User: Which surface does this 63-residue minibinder cover on its target, a 4'-phosphopantetheinyl transferase family protein from Bacillota?

Target: MKIEEYEIRKINDFLTLEDLKDKLASNNLILIKAYTDKLLEEKLLPYLTKEEIIKSEDYKSEIAKINYLASRAIFNLVLKCLLEKEIDDLIVKRYKNNKPYLENTIGLKFNISHTEGLVLLAFLKEK

Starting binder: MSEKEVSFAREDIGGDLEDLLGLKVKPAPDDPDRLIVTLVYRRDGEVRTARLRMPDRSELLLQ

In silico complex, binder last:
């Protein structure tokens, strides 16, 4: 297994994620580093559901809001690439520790963490 | 128990990982342009922890 690293500094960098399906199928650990202080909220909207946009207004700081939106946008894009499905067809739930997971049991393991102006996403496809 | 911080090579993490249980990211204390990533994972039925340094680009420093 290899660790594959991706870096997102602007929305056009989402194009670098086009090979994720092949990498996940090869049992790679995928790390996606997104610099959220460089992402514009309006450019993220095509990758977000209405529910996610509405929920984002619960965040009290713009830093927290953009971190949430960027992490959701990248997560939704990864799922779309892997499953070739529309984002709205997926059900995301959370454990008690607020860690997200998929209701639909698609064999994708993931985790999300953030720090100052950056979100890190990790993905692994279960064999 | 030795307290040495071992840089885990990517190959050491890359076996048959079964789950991702935790993820934490912070700036590296010795280099503001790098990150320390802590990954908690399961392999061979056991929970393990790895520390990775991530460069600003797709290059990972192994130490």
């Amino acid at each position: 297994m290899k660790i594959e690293e991706y870096e997102i500094r602007k929305i056009n960098d989402f194009l670098t994620l086009e090979d994720l399906k092949d990498k996940l199928a090869s049992n790679n650990l995928i790390l996606i580093k997104a610099y959220t202080d460089k992402l514009l909220e309006e450019k993220l909207l095509p990758y977000l559901t209405k529910e996610e946009i509405i929920k984002s207004e619960d965040y009290k700081s713009e830093i927290a809001k953009i971190n949430y939106l960027a992490s959701r946008a990248i997560f939704n894009l990864v799922l779309k690439c892997l499953l070739e499905k529309e984002i709205d067809d997926l059900i995301v739930k959370r454990y008690k520790n607020n860690k997200p997971y998929l209701e639909n049991t698609i064999g994708l393991k993931f985790n999300i963490s953030h720090t100052e102006g950056l979100v890190l996403l990790a993905f692994l496809k279960e064999k | 128990m030795s307290e040495k911080e071992v840089s885990f090579a990517r190959e050491d993490i890359g076996g048959d990982l079964e789950d991702l249980l935790g993820l934490k990211v912070k700036p590296a204390p010795d280099d503001p342009d790098r990150l320390i990533v802590t990954l908690v994972y399961r392999r061979d039925g056991e929970v393990r922890t790895a520390r990775l340094r991530m460069p600003d680009r797709s290059e990972l420093l192994l130490q």

Advisor: It covers a face made mostly of strands. The binder's second strand lies along target K109 to T115, with binder L20, L23 and V25 resting on a patch that includes target L120, A122 and L124. A binder loop reaches target M1 and I3. All structures and binding effects here are computed, not measured.

User: Can a candidate with E18→W, L21→Y, K24→N and S58→H out-bind the starting design?

Advisor: No, it is predicted to fall short. The original residues only graze the target, binder E18 near target K109 and L124. The candidate has no reliable pose, so contacts cannot explain the loss.

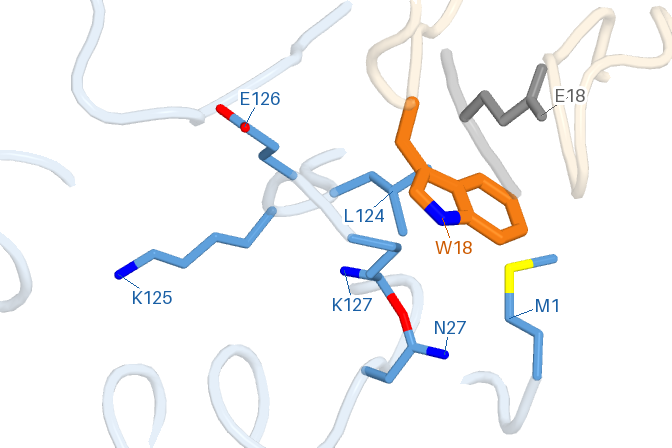
E18→W near target L124 to K127, with the old side chain gray, the new one orange and target residues blue. These views use one predicted model apiece and draw its polar contacts as dashes; some don't hold up in repeat predictions, and the text doesn't count them.

User: Tell me whether K26→F, V37→L, P55→W and L60→Y together gain or lose affinity.

Advisor: They lose predicted affinity. Binder V37 rests on target L120, while the other three make little steady contact. Larger side chains might crowd the interface, but their placement is uncertain.

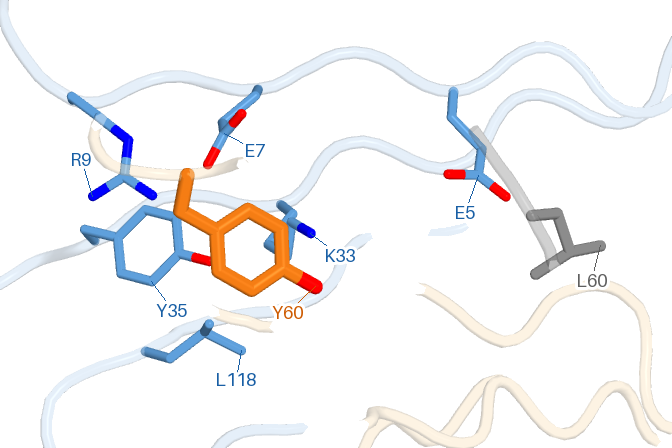
L60→Y laid onto the earlier pose, near target E7, R9 and Y35.

User: What are E11→G and P27→I likely to do to binding?

Advisor: Likely enhance it, so this candidate becomes the current lead. Binder loop residue E11 has no steady contact, whereas G11 forms a backbone-to-backbone hydrogen bond with target I3. Glycine's flexibility may allow that approach. Binder I27 brushes target T115 and E116, and binder M54 leaves target L120. Neither substitution can be credited alone.

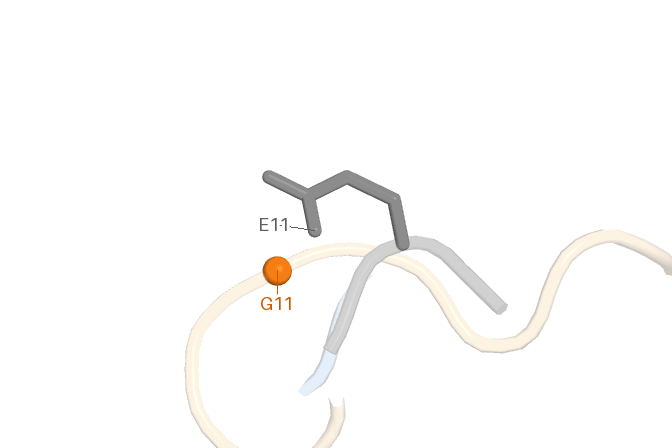
E11→G with the old binder laid onto the new pose and no target residue close enough to draw.

User: Would you keep or drop a candidate with F8→I, L23→Q, V25→Y and L35→D?

Advisor: Drop it; predicted binding suffers badly. In the current lead, binder L23 and V25 cover target S113 and L120, and binder L35 lies against target K33 and L118. No dependable pose emerges, but polar groups plausibly suit this greasy patch poorly.

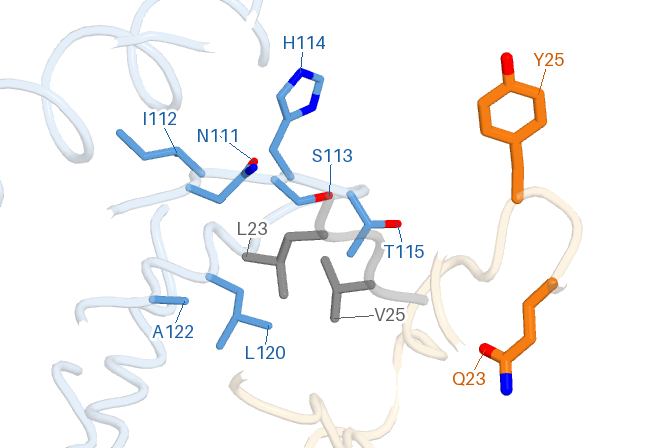
V25→Y and L23→Q laid onto the earlier pose, beside target N111 to T115, L120 and A122.

User: Is a candidate with D12→E, D56→N, S58→N and L60→R worth synthesizing for tighter binding?

Advisor: Yes, it is predicted to bind better and becomes the current lead. Binder D56 has a salt bridge to target R9 but sits near the like-charged target E7. Neutral N56 trades both for a hydrogen bond to target Y35, and neighboring binder R57 gains backbone hydrogen bonds to target R9 and Y35. Binder E12 settles against target K2, while binder N58 and R60 add little contact. Relieving repulsion may contribute.

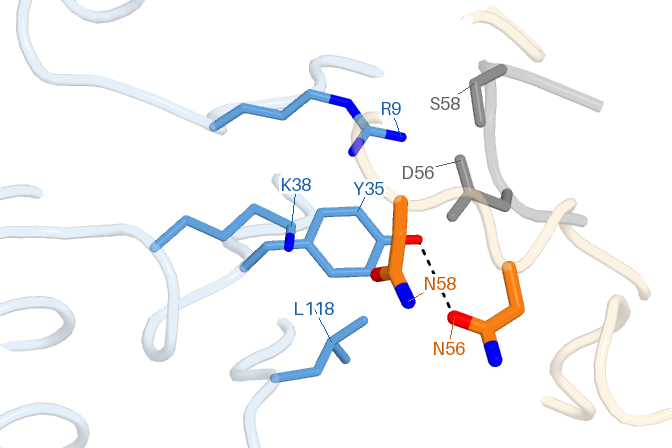
D56→N and S58→N near target R9, Y35 and K38, with the old binder laid onto the new pose.

User: In the model, do V25→F and P55→Y tighten or loosen the complex?

Advisor: They loosen the modelled complex. Binder F25 touches the same residues as valine but loses the backbone hydrogen bond to target S113, perhaps because the ring holds the strand away. At binder position 55, the backbone hydrogen bond moves from target K33 to E5.

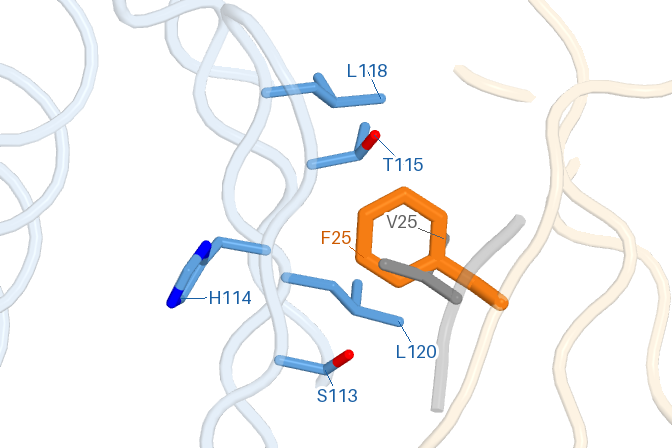
V25→F beside target S113 to T115, L118 and L120.

User: Can G15→L with E59→I out-bind the current lead?

Advisor: No, the prediction falls short. Binder position 15 still skims target M1, and 59 still meets target K38, though without a complementary charge. Elsewhere, binder R10 gains a salt bridge to target E5, but binder G11 loses its bond to target I3 and some packing disappears. Replacing glycine may reshape the loop.

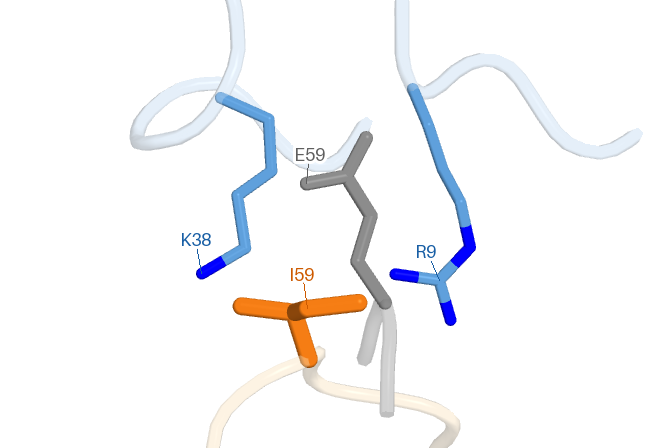
E59→I near target R9 and K38.

User: Tell me whether P55→Y with R57→E gains or loses affinity.

Advisor: It loses a great deal of predicted affinity and has no trustworthy pose. In the current lead, these positions make backbone hydrogen bonds to target K33, R9 and Y35. Glutamate might be repelled by target E7, but the tyrosine could also be responsible.

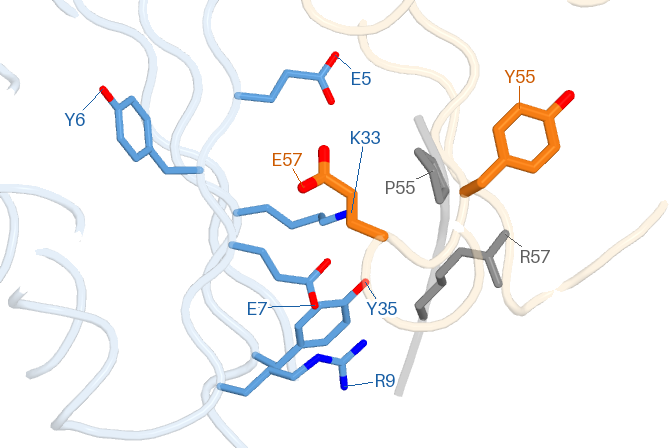
R57→E and P55→Y laid onto the earlier pose, near target E5, E7, R9, K33 and Y35.

User: What are L23→H and K24→S likely to do?

Advisor: Likely diminish binding sharply. Binder H23 keeps leucine's neighbors and adds hydrogen bonds to target S113 and L120, while position 24 still only grazes target S113. However, binder L20 loses its packing against target L29, K109 and F123. The new bonds may not repay burying a polar ring and disturbing that packing.

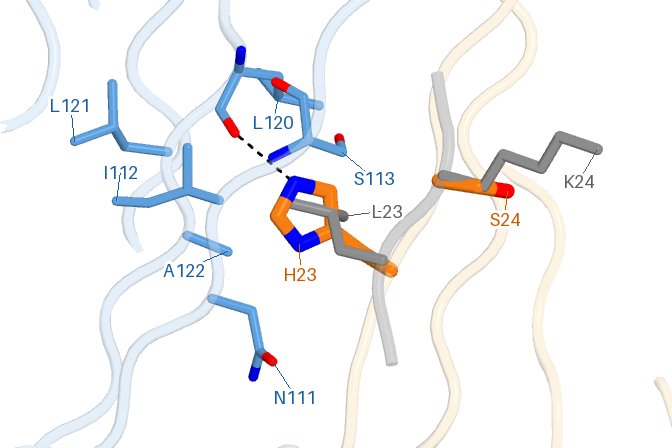
L23→H and K24→S beside target N111 to S113 and L120 to A122.

User: Would you keep or drop V25→N with L35→E?

Advisor: Drop them; predicted binding suffers heavily, and the pose is unresolved. Binder V25 covers target S113 to T115, L118 and L120, and binder L35 leans on target K33. Polar replacements probably give up useful hydrophobic burial.

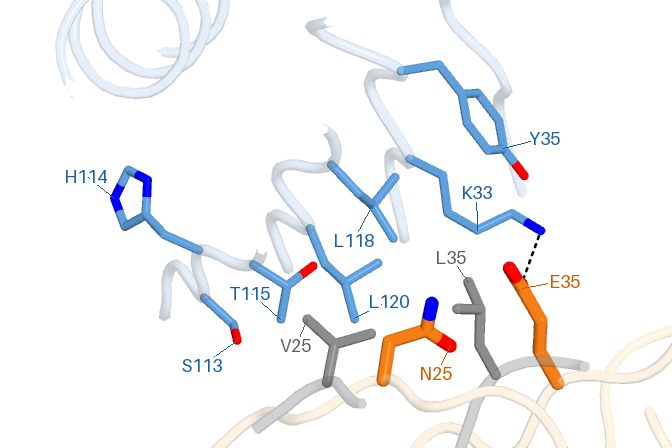
V25→N and L35→E near target K33, S113, L118 and L120.

User: Is a candidate with E3→I, K4→E, L39→I and Y41→F worth synthesizing?

Advisor: Yes, predicted binding improves, making it the current lead. The contacts don't show why. Of these binder strand positions, only 39 brushes the target, at L29, both before and after, and some packing elsewhere is lost.

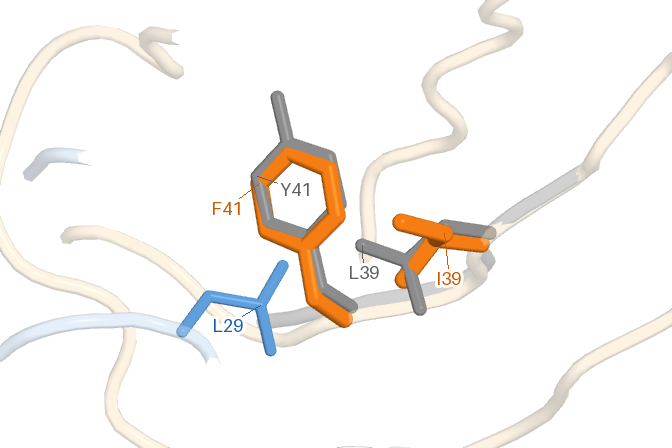
L39→I and Y41→F with target L29.

User: In the model, do E12→Q, L20→F, L52→K and N56→K tighten or loosen the complex?

Advisor: They loosen it greatly, leaving no credible modelled pose. Binder L20 normally nestles among target L29, F110 and A122 to L124, where a ring may not fit. The other substitutions alter charge near target K2, I3 and Y35, so the cause stays open.

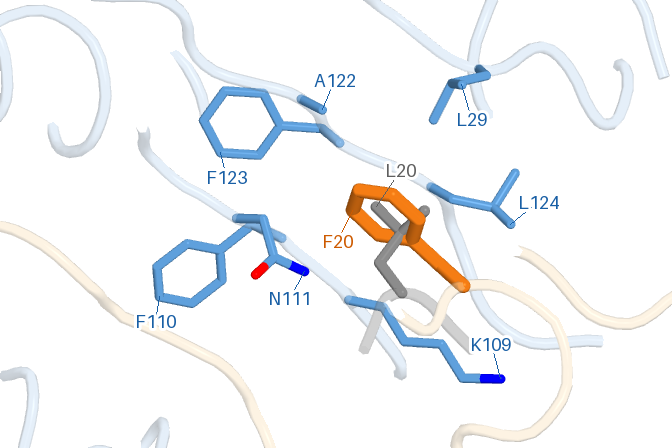
L20→F among target L29, F110 and A122 to L124.

User: Can G14→A with K26→E out-bind the current lead?

Advisor: No, they tie in the prediction, and the current lead stays. Binder position 14 has no steady contact either way, and 26 loses only a glancing touch on target T115. Both seem peripheral.

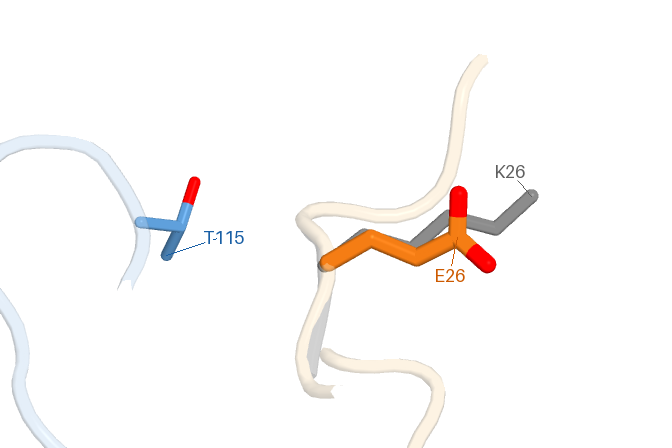
K26→E near target T115.

User: Tell me whether L20→Y with P55→L gains or loses affinity.

Advisor: It loses predicted affinity by a wide margin, with no reliable pose. This again puts a ring at binder position 20, beside target F110 and A122, suggesting limited room. It also replaces binder P55, whose backbone bonds to target K33, so the effects cannot be separated.

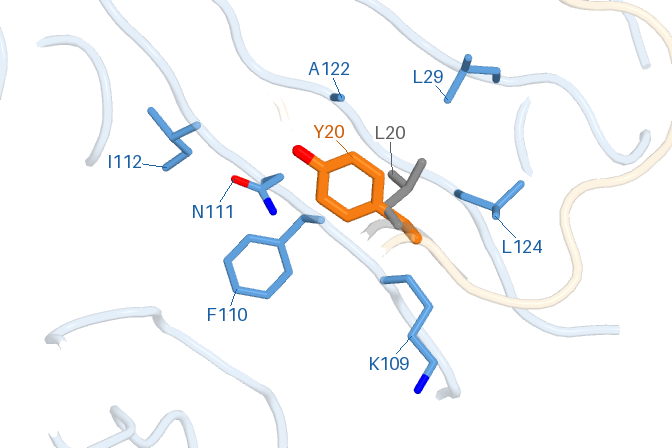
L20→Y laid onto the earlier pose, near target L29, F110, A122 and L124.

User: What are I13→G, K26→M and N58→D likely to do?

Advisor: Likely next to nothing, so they aren't carried forward. Binder position 13 loses its backbone bond to target M1 and its packing on target I3, and binder G11 and E12 also let go. New contacts may compensate: binder L17 bonds to target N27, and binder L20 meets target K109 and N111. Binder positions 26 and 58 remain marginal.

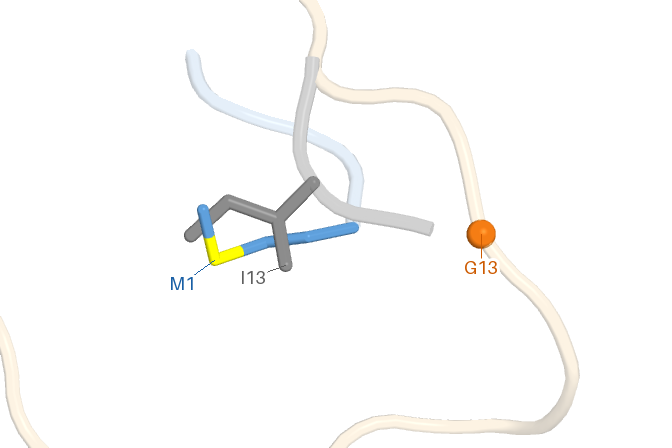
I13→G near target M1, with the old binder laid onto the new pose.

User: Would you keep or drop G15→L, E18→S and L23→I?

Advisor: Drop them; predicted binding falls steeply. Binder I23 lacks leucine's contact with target S113, the pose shifts, and the binder loop loses its backbone bonds to target M1 and I3. Binder positions 15 and 18 have little contact before or after. Isoleucine's branching may fit poorly, though G15→L also appears in an earlier weaker candidate.

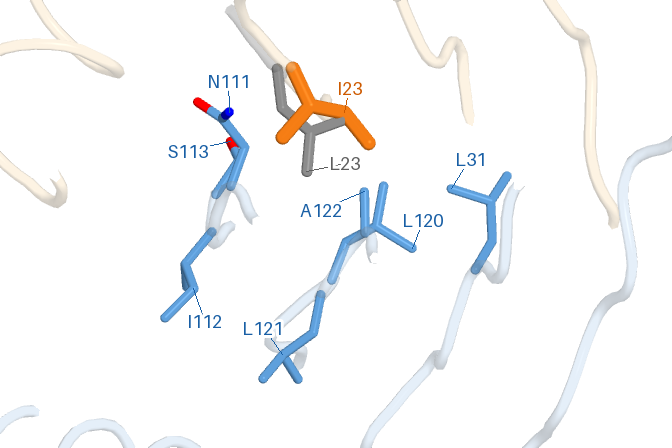
L23→I beside target N111 to S113 and L120 to A122.

User: Is a candidate with D16→T, L17→F and L35→F worth synthesizing?

Advisor: No, it is predicted to bind worse. Binder F17 extends beyond target M1 and L124 to K2, N27 and L29, and binder F35 adds target T115. But binder position 16 loses a salt bridge to target K127, and binder G11 to I13 lose contacts with target K2 and I3. Those losses may outweigh the extra packing and a new salt bridge from binder D19 to target K109.

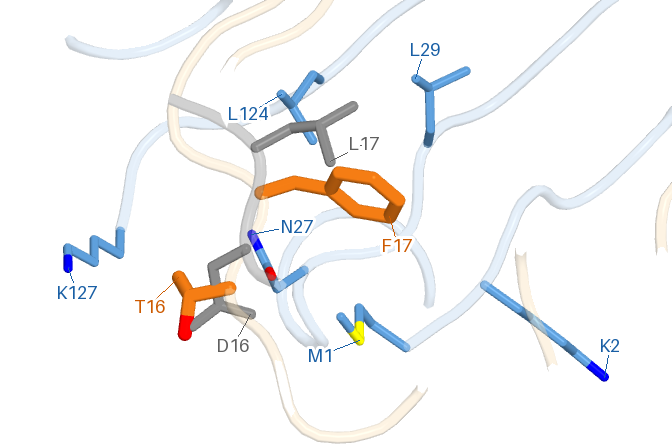
L17→F and D16→T near target M1, N27, L124 and K127.

User: In the model, do E18→D, D33→R and L61→Y tighten or loosen the complex?

Advisor: They tighten the modelled complex, giving a new current lead. Binder D18 and R33 have no steady contact, and binder Y61 only grazes target E116, so the benefit may be indirect. Binder D19 gains a salt bridge to target K109, and binder L52 and N58 settle against target I3 and Y35, respectively. Binder L20 leaves target F123, and binder N56 loses its bond to target Y35.

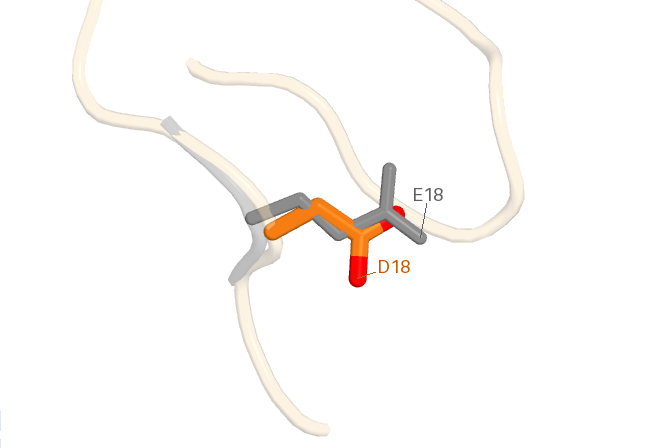
E18→D, with no target residue close enough to draw.

User: Which design is best overall?

Advisor: That last candidate, which has a confidently modelled interface and is predicted to bind far better than the start.

Final binder: MSIEEVSFARGEIGGDLDDLLGLKVKIAPDDPRRLIVTIVFRRDGEVRTARLRMPNRNERYLQ

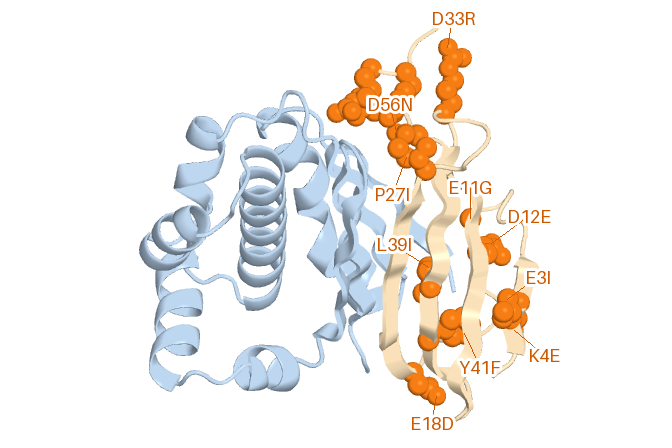
The final complex, with the target pale blue, the binder pale orange and side chains that differ from the start as orange spheres.

User: What does this target want from a binder?

Advisor: The predictions favor an aliphatic center: binder L20 against target F110, A122 and L124, binder L23 against target N111 to S113 and L120 to A122, and binder V25 with its backbone bonded to target S113. Binder L35 and V37 extend that packing over target L118 and L120.

At one edge, they favor a glycine-containing loop, with binder G11 bonding through its backbone to target I3, although binder I13's contacts appear replaceable. They also favor keeping binder P55 beside target K33. Complementary charges line the final rim: binder D19 with target K109, binder R57 with target E7, binder E59 with target K38, and binder R60 with target D37 and E116.

Because substitutions come in groups, individual preferences remain inferences. Still, the predictions argue against rings or polar side chains at binder positions 20, 23 and 25, acids at 35 and 57, leucine at 15, and bulkier residues at 55.